# Designing a nanobody against XerC

The target is the tyrosine recombinase XerC from Candidatus Accumulibacter.

Target sequence: MKKCALLAGVRTPHNRAYLSTVHACGLRLQEALYLEVSDIDSDRMMIHVHRGKGAKDRFVPLPRATLETLRQHWRSHRHPQRLFPAYGRDSRSAASATTPMAISRVQGALRSAKSPAGIPKRAVSVHTLRHSYATPLLEAGVNLRVIQQNLGHTRLETTLVYTVCGND

Starting nanobody, numbered sequentially along the chain: EVQLVESGGGLVQAGGSLRLSCAASGFTFKYVVMYWYRQAPGKEREWVAAILNTIFIDYADSVKGRFTISRDNSKNTVYLQMNSLKPEDTAVYYCNVLRALPGGPLARYWGQGTQVTVSS

Computed backbone of the complex, before any changes:
């Protein structure tokens, strides 16, 4: 599996959809949690990432596979605004949620996923996963500055890039 | 003021078709998910379909393949094309929108509904 074997180990579909989006688009934890359906521009194949504390708005490329993941995920809840609403006992609860999915739950889902051998549990986090966004782009020769712009001008922590998703 | 007005209901024989319309006003229509629900006599209101755009569309299992939701943003109107109608589709059909109120809670706004009756 060249993609991210850690993501395949995430058991719940809504957590897997969230974490897959973080990985594929290089989003910060909070940026992805608060994504809205209107932030997805399928005509331009871009995600509008709204300004967080200390950062400006940016647009990041949206892979086609990620668009399909988001489409199927939205069908599980049909929330009018949030892509990642808090999940209650059923999809009807998610459709009317006033909050996104909980940070502790997405972090916990990632830590509970079965990991490939050689990945220490302490390295398994949403932050580390976000930096693994850079792995395929670096291998394709994409300019480092472009990668950092898409990450929101975050200094790339190269020691994290190959830690959780880059090995079979 | 949110207003939703359904039209296009009526009496039709089984196997027939109808097209419902919902004219919306009082909010910015383009970026809002629109929903169709229905309520048969003596039953709870049930979800039928939802649409934001060509990417975010979904249907209840009971109507997939027979009903098509669409919208025209220039007319602030959402449609429900109902084909291959069955007597069990007999219900009052409502469009609705779910919007955030000041302070954050969500509120549903309903139209008056339009009656669909499918005779065998």
């Amino acid at each position: 599996m060249k993609k991210c074997a850690l993501l395949a180990g995430v058991r719940t579909p809504h957590n897997r959809a969230y974490l897959s989006t973080v990985h594929a688009c290089g989003l910060r934890l909070q940026e992805a949690l608060y994504l809205e359906v209107s932030d997805i521009d399928s005509d331009r194949m871009m995600i509008h990432v709204h300004r967080g504390k200390g950062a400006k708005d940016r647009f990041v490329p949206l892979p086609r596979a990620t668009l399909e993941t988001l489409r199927q995920h939205w069908r599980s809840h049909r929330h009018p605004q949030r892509l990642f609403p808090a999940y209650g006992r059923d999809s009807r609860s998610a459709a009317s949620a006033t909050t996104p999915m909980a940070i502790s739950r997405v972090q916990g889902a990632l830590r509970s996923a079965k990991s490939p051998a050689g990945i220490p549990k302490r390295a398994v986090s949403v932050h580390t996963l976000r930096h693994s966004y850079a792995t395929p782009l670096l291998e394709a020769g994409v300019n480092l500055r472009v990668i950092q712009q898409n990450l929101g001008h975050t200094r790339l922590e190269t020691t994290l890039v190959y830690t959780v998703c880059g090995n079979d | 003021e949110v207003q939703l007005v359904e039209s296009g209901g009526g009496l039709v024989q089984a196997g027939g078709s109808l097209r419902l319309s919902c004219a919306a006003s009082g909010f910015t229509f383009k970026y809002v998910v629109m929903y169709w629900y229905r309520q048969a006599p003596g039953k709870e209101r049930e979800w039928v379909a939802a649409i934001l755009n060509t990417i975010f569309i979904d249907y209840a299992d009971s109507v997939k393949g027979r009903f098509t939701i669409s919208r025209d943003n220039s007319k602030n109107t959402v449609y429900l094309q109902m084909n291959s109608l069955k007597p069990e589709d007999t219900a009052v059909y409502y469009c609705n929108v779910l919007r955030a109120l000041p302070g954050g809670p969500l509120a549903r706004y309903w139209g008056q509904g339009t009656q669909v009756t499918v005779s065998s």

All structures and effects on binding here are computed predictions, not measurements.

## CDR2 and its neighbours

Round 1 mutates valine 33 to isoleucine, isoleucine 57 to threonine and leucine 98 to methionine. Val33 rests on target Trp74 and Pro80, Ile57 grazes Trp74 and Arg75, and Leu98 meets Pro80. Would the complex be more or less stable?

Result: Much less stable, by prediction, with no reliable pose. Crowding near target Pro80 is one possibility.

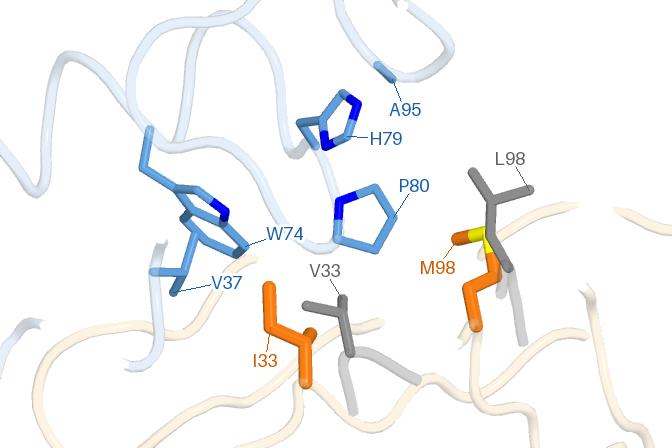
Valine 33 to isoleucine and leucine 98 to methionine near target Trp74 and Pro80, with old side chains gray, new ones orange and target residues blue. In every panel, a dashed line is a polar contact in that particular model; some don't hold up in repeat predictions, and the text doesn't count them.

Round 2 changes tyrosine 35 to phenylalanine and phenylalanine 56 to methionine. Tyr35 hydrogen-bonds to the backbone of target Arg78, while Phe56 nestles among target Val37, Ile40, Arg71, Trp74 and Leu83. What's the effect on binding?

Result: Strongly negative in the prediction, which finds no convincing placement. Losing either the hydroxyl or the pocket-filling ring could be responsible.

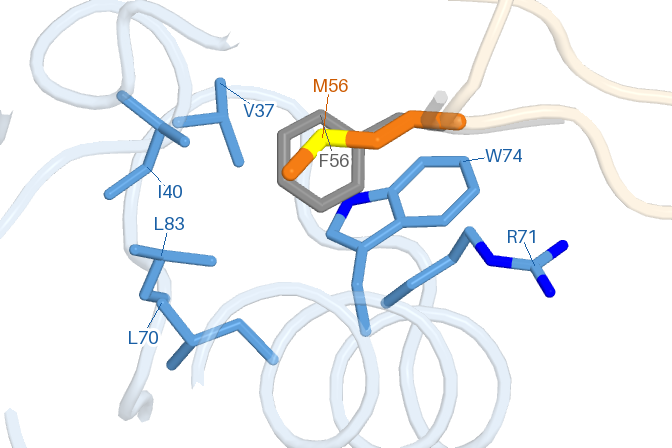
Phenylalanine 56 to methionine, laid onto the earlier pose, near target Val37, Trp74 and Leu83.

Round 3 takes tyrosine 35 to tryptophan, leucine 52 to methionine and leucine 98 to asparagine. The originals touch target Arg78, Val37 and Pro80, respectively. Does this improve or worsen binding?

Result: It sharply worsens predicted binding, leaving the pose uncertain. Tryptophan may be too bulky, or asparagine too polar for its spot.

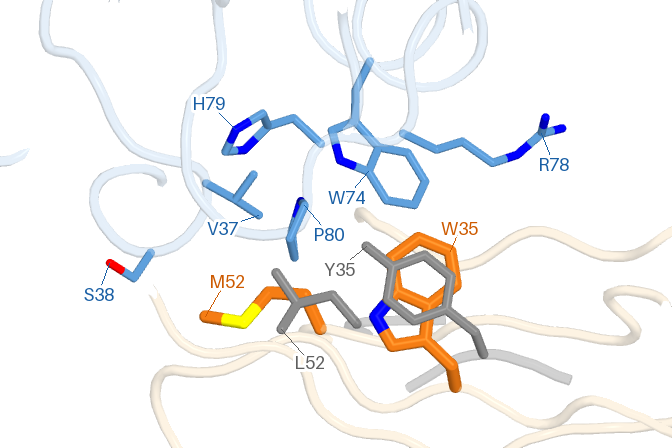
Tyrosine 35 to tryptophan and leucine 52 to methionine near target Val37, Trp74 and Arg78.

Round 4 mutates isoleucine 57 to leucine and aspartate 58 to serine. Ile57 skims target Trp74 and Arg75; Asp58 lies against Arg75 and forms a salt bridge with Arg78. Would this variant bind less well than the running best?

Result: No, it is expected to bind about as well, and the starting design stays. Leu57 makes the same light contacts. Ser58 hydrogen-bonds to the backbone of target Arg75, perhaps offsetting the lost salt bridge.

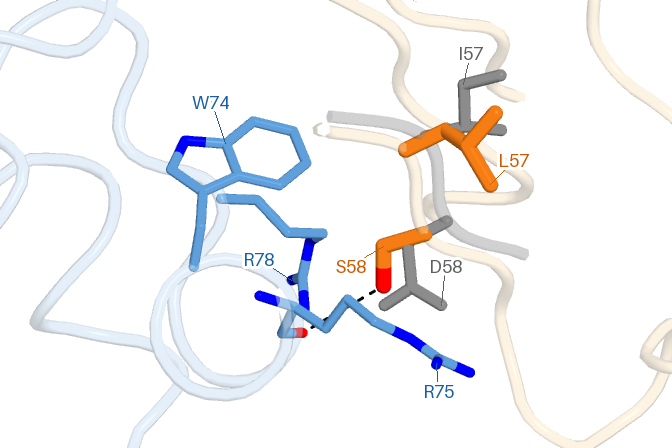
Aspartate 58 to serine and isoleucine 57 to leucine beside target Trp74, Arg75 and Arg78.

Round 5 changes tyrosine 31 and valine 32 to alanine, and isoleucine 55 to valine. The CDR1 pair has no lasting target contact, while Ile55 meets target Ser42, Leu67 and Arg71. Does this raise, lower or preserve binding?

Result: It raises predicted binding, and all three mutations enter the running best. Val55 keeps target Leu67 and Arg71 but leaves Ser42, and neither alanine makes steady contact. The contacts don't explain the gain.

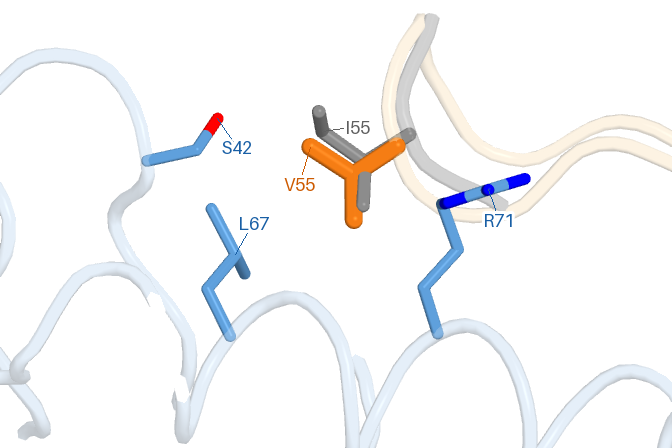
Isoleucine 55 to valine beside target Ser42, Leu67 and Arg71.

Round 6 takes alanine 50 to leucine and phenylalanine 56 to tyrosine. Ala50 brushes target Trp74 and Arg78, and Phe56 fills its largely hydrophobic pocket. Does affinity go up or down?

Result: Far down, by prediction, with no dependable pose. The pocket may not accommodate a hydroxyl, or Leu50 may lack room.

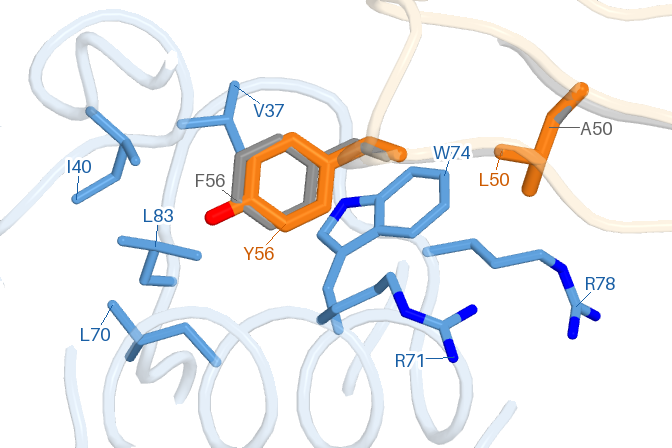
Phenylalanine 56 to tyrosine and alanine 50 to leucine, laid onto the earlier pose, near target Trp74, Arg78 and Leu83.

## CDR3 and the surrounding loops

Round 7 mutates valine 55 to methionine, isoleucine 57 to valine and glycine 104 to valine. Val55 leans on target Leu67 and Arg71, Ile57 grazes Trp74 and Arg75, and Gly104 brushes Thr98. Would the complex be more or less stable?

Result: Far less stable, as modelled. Met55 reaches target Ser42 and Leu67, and its backbone hydrogen-bonds to Arg71. Val57 keeps the faint contacts, while Val104 has no steady partner. That hardly explains the drop, though replacing glycine might strain CDR3.

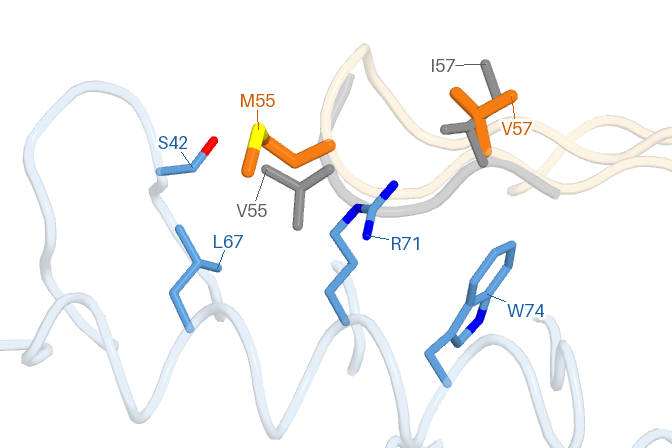
Valine 55 to methionine and isoleucine 57 to valine near target Ser42, Leu67, Arg71 and Trp74.

Round 8 changes phenylalanine 29 to leucine and leucine 106 to phenylalanine. Phe29 has no regular target contact; Leu106 sits on target Pro80 and Ser96. What's the effect on binding?

Result: Positive in the prediction, so both are carried forward. Phe106 adds target His79, plausibly because a broad ring covers more of that loop, while Leu29 makes no steady contact. Binder Leu52 gains target Trp74 and Pro80, and Tyr35 trades its hydrogen bond for packing against Arg78. Binder Val55 and Asp58 lose packing on target Leu67 and Arg78, respectively.

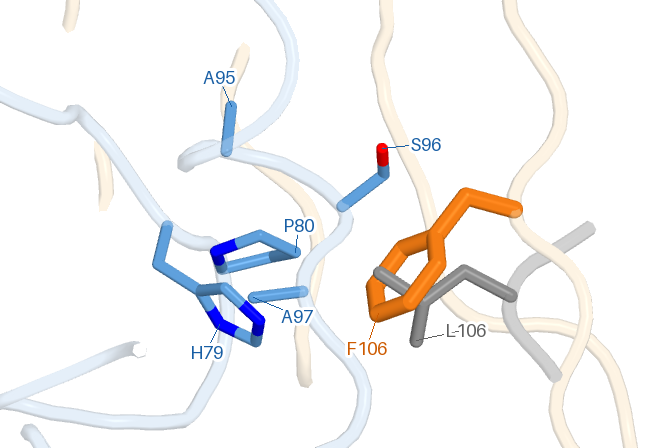
Leucine 106 to phenylalanine beside target His79, Pro80 and Ser96.

Round 9 takes asparagine 53 to methionine and arginine 108 to glutamine. Asn53 just reaches target Val37, and Arg108 has no consistent target partner. Does this improve or worsen binding?

Result: It greatly worsens predicted binding. Met53 settles on target Val37 and Ser38, Gln108 stays unengaged, and binder Val55 gains target Ser42. However, binder Phe56 loses target Ile40, so the new packing may disturb its seating.

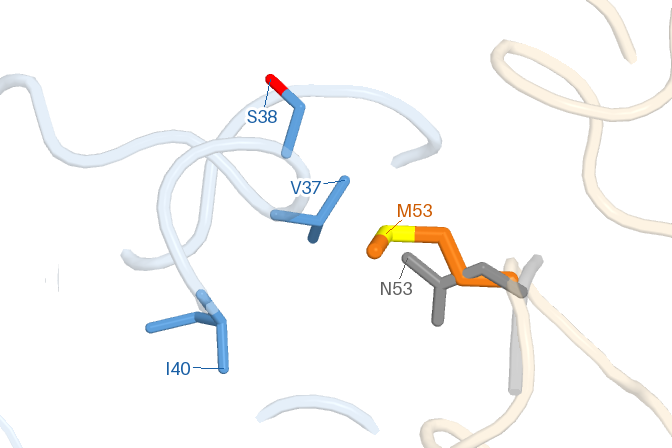
Asparagine 53 to methionine beside target Val37, Ser38 and Ile40.

## Around target Arg78 and Pro80

Round 10 mutates tyrosine 35 to histidine and glycine 104 to alanine. Tyr35 lies against target Arg78, and Gly104 skims Thr98. Would this variant bind less well than the running best?

Result: Yes, far less well by prediction, without a credible pose. Histidine may not fill tyrosine's space, though Gly104 could matter too.

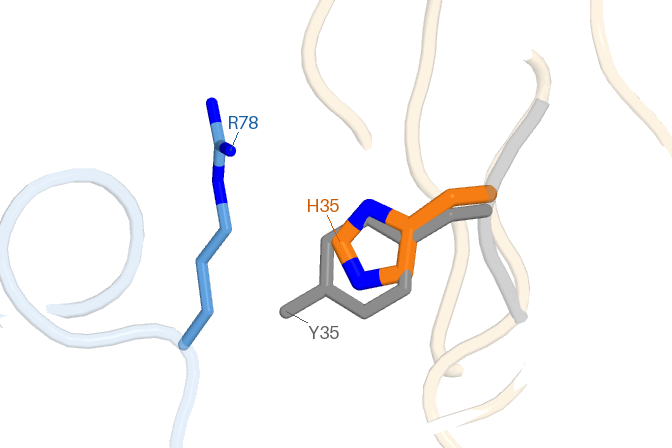
Tyrosine 35 to histidine beside target Arg78.

Round 11 changes tyrosine 35 to phenylalanine and asparagine 53 to histidine. Tyr35 contacts target Arg78, and Asn53 brushes Val37. Does this raise, lower or preserve binding?

Result: It lowers predicted binding steeply, and the placement is unresolved. Every Tyr35 replacement has fared badly, suggesting that both its shape and hydroxyl count, but none was tested alone.

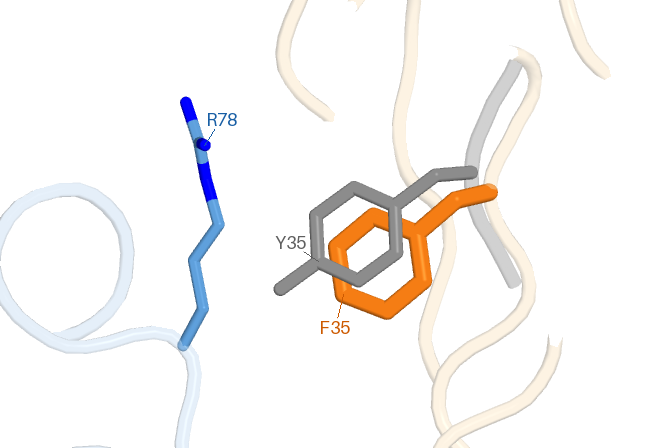
Tyrosine 35 to phenylalanine beside target Arg78.

Round 12 takes threonine 54 to leucine and leucine 98 to aspartate. Thr54 grazes target Arg71, and Leu98 now rests on Ala95. Does affinity go up or down?

Result: Down, the prediction says. Leu54 still only grazes target Arg71, and Asp98 finds no steady contact. Binder Val55 gains target Ile40, while Phe106 shifts from His79 and Pro80 to Arg92 and Ala95. A charge at a nonpolar contact may displace CDR3.

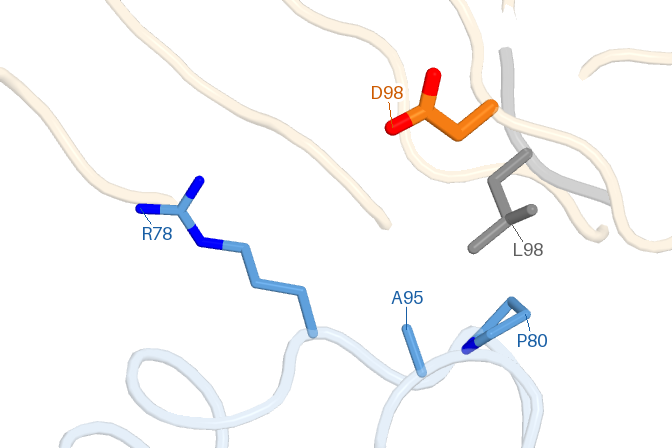
Leucine 98 to aspartate near target Arg78, Pro80 and Ala95.

## The face around target Trp74

Round 13 mutates alanine 31 to lysine, phenylalanine 56 to methionine and phenylalanine 106 to tryptophan. Ala31 brushes target Pro80, Phe56's pocket now includes Leu70, and Phe106 covers His79, Pro80 and Ser96. Would the complex be more or less stable?

Result: Predicted stability falls far, and no trustworthy pose emerges. Methionine may again fill the pocket poorly, although either larger side chain could also interfere.

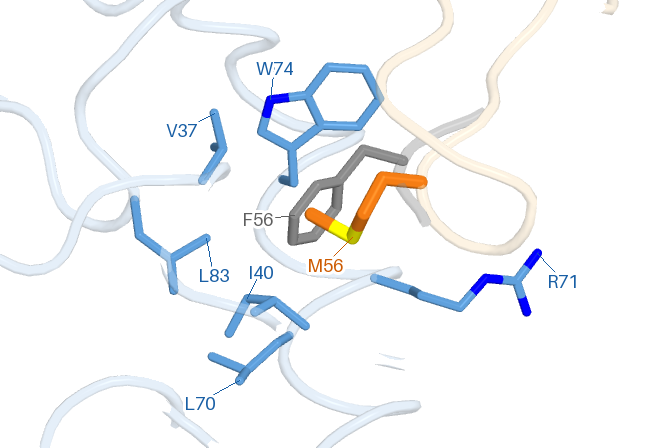
Phenylalanine 56 to methionine among target Val37, Ile40, Leu70, Arg71, Trp74 and Leu83.

Round 14 changes leucine 52 to alanine and isoleucine 57 to threonine. Leu52 touches target Val37, Trp74 and Pro80, while Ile57 skims Trp74. What's the effect on binding?

Result: Positive, as computed, and both join the running best. Ala52 keeps only target Trp74, and Thr57's backbone hydrogen-bonds to Arg75. Binder Ala32 and Asn53 gain hydrogen bonds to the target backbone at Pro80 and Val37, respectively. Binder Lys30 reaches target Ser38, though Tyr35 leaves Arg78. Less bulk may let the loops settle closer. Thr57 also appeared in round 1, so that loss probably reflects its companions or context.

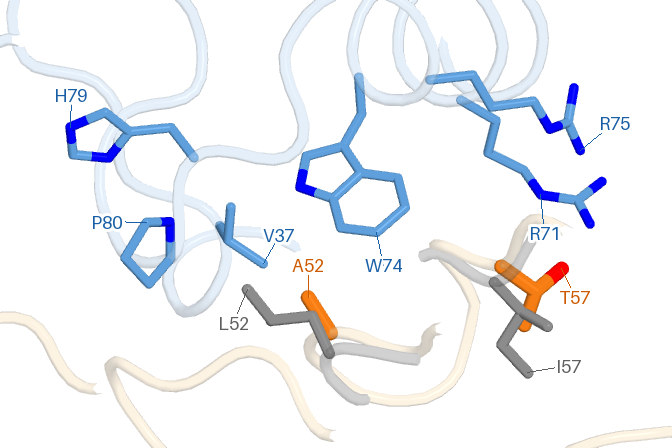
Leucine 52 to alanine and isoleucine 57 to threonine near target Val37, Trp74, Arg75 and Pro80.

Round 15 takes alanine 32 to valine and valine 55 to glycine. Ala32 shares a backbone hydrogen bond with target Pro80; Val55 touches target Ser42, and its backbone hydrogen-bonds to Arg71. Does this improve or worsen binding?

Result: It badly worsens predicted binding, with no settled pose. Valine may obstruct CDR1's close approach, or glycine may loosen CDR2.

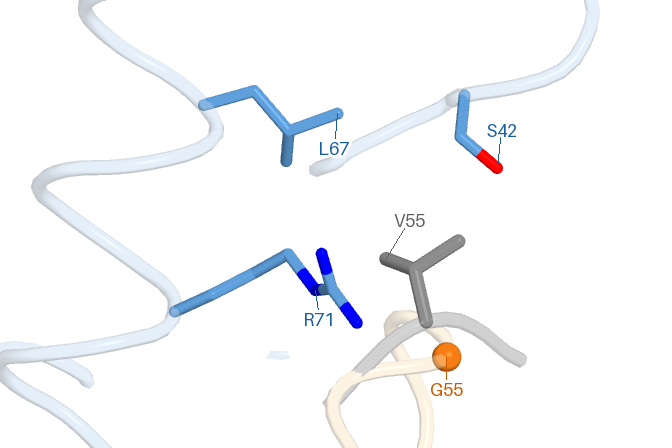
Valine 55 to glycine, laid onto the earlier pose, near target Ser42, Leu67 and Arg71.

## What XerC wants from a binder

The best design comes from round 14 and is predicted to bind far better than the start, with a confidently modelled interface. It carries Leu29, Ala31, Ala32, Ala52, Val55, Thr57 and Phe106.

Final nanobody: EVQLVESGGGLVQAGGSLRLSCAASGFTLKAAVMYWYRQAPGKEREWVAAIANTVFTDYADSVKGRFTISRDNSKNTVYLQMNSLKPEDTAVYYCNVLRALPGGPFARYWGQGTQVTVSS

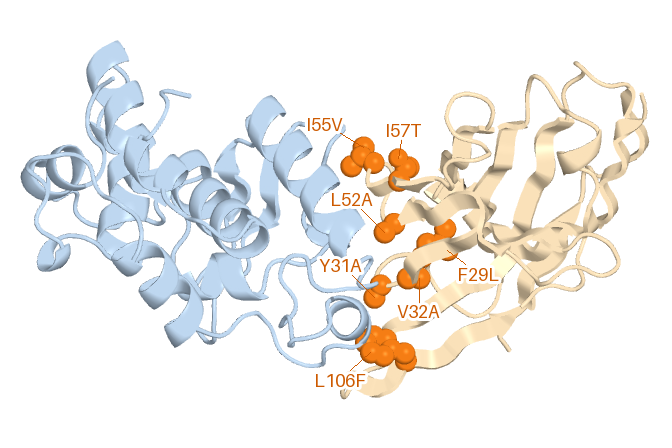
The final complex, with the target pale blue, the binder pale orange and side chains that differ from the start as orange spheres.

The predictions favor phenylalanine at binder position 56, in the pocket of target Val37, Ile40, Leu70, Arg71, Trp74 and Leu83. They also favor nonpolar cover for target Pro80 from binder Val33, Leu98 and Phe106. Binder Trp47 and Asp58 meet target Arg78, though the salt bridge appears replaceable.

Around these anchors, compact side chains fare well: alanine at binder positions 31, 32 and 52, and valine at 55. Hydrogen bonds complete the fit, linking binder Asn53 to the target backbone at Val37 and Ile40, Thr54 to Ser42, and the backbones of Ala32, Val55 and Thr57 to Pro80, Arg71 and Arg75.

The predictions discourage replacing binder Phe56, Gly104 or Tyr35, even though Tyr35 ends without a steady contact. They also argue against bulk at 53, polarity at 98, and methionine or glycine at 55. Because mutations always came in groups, each preference remains an inference.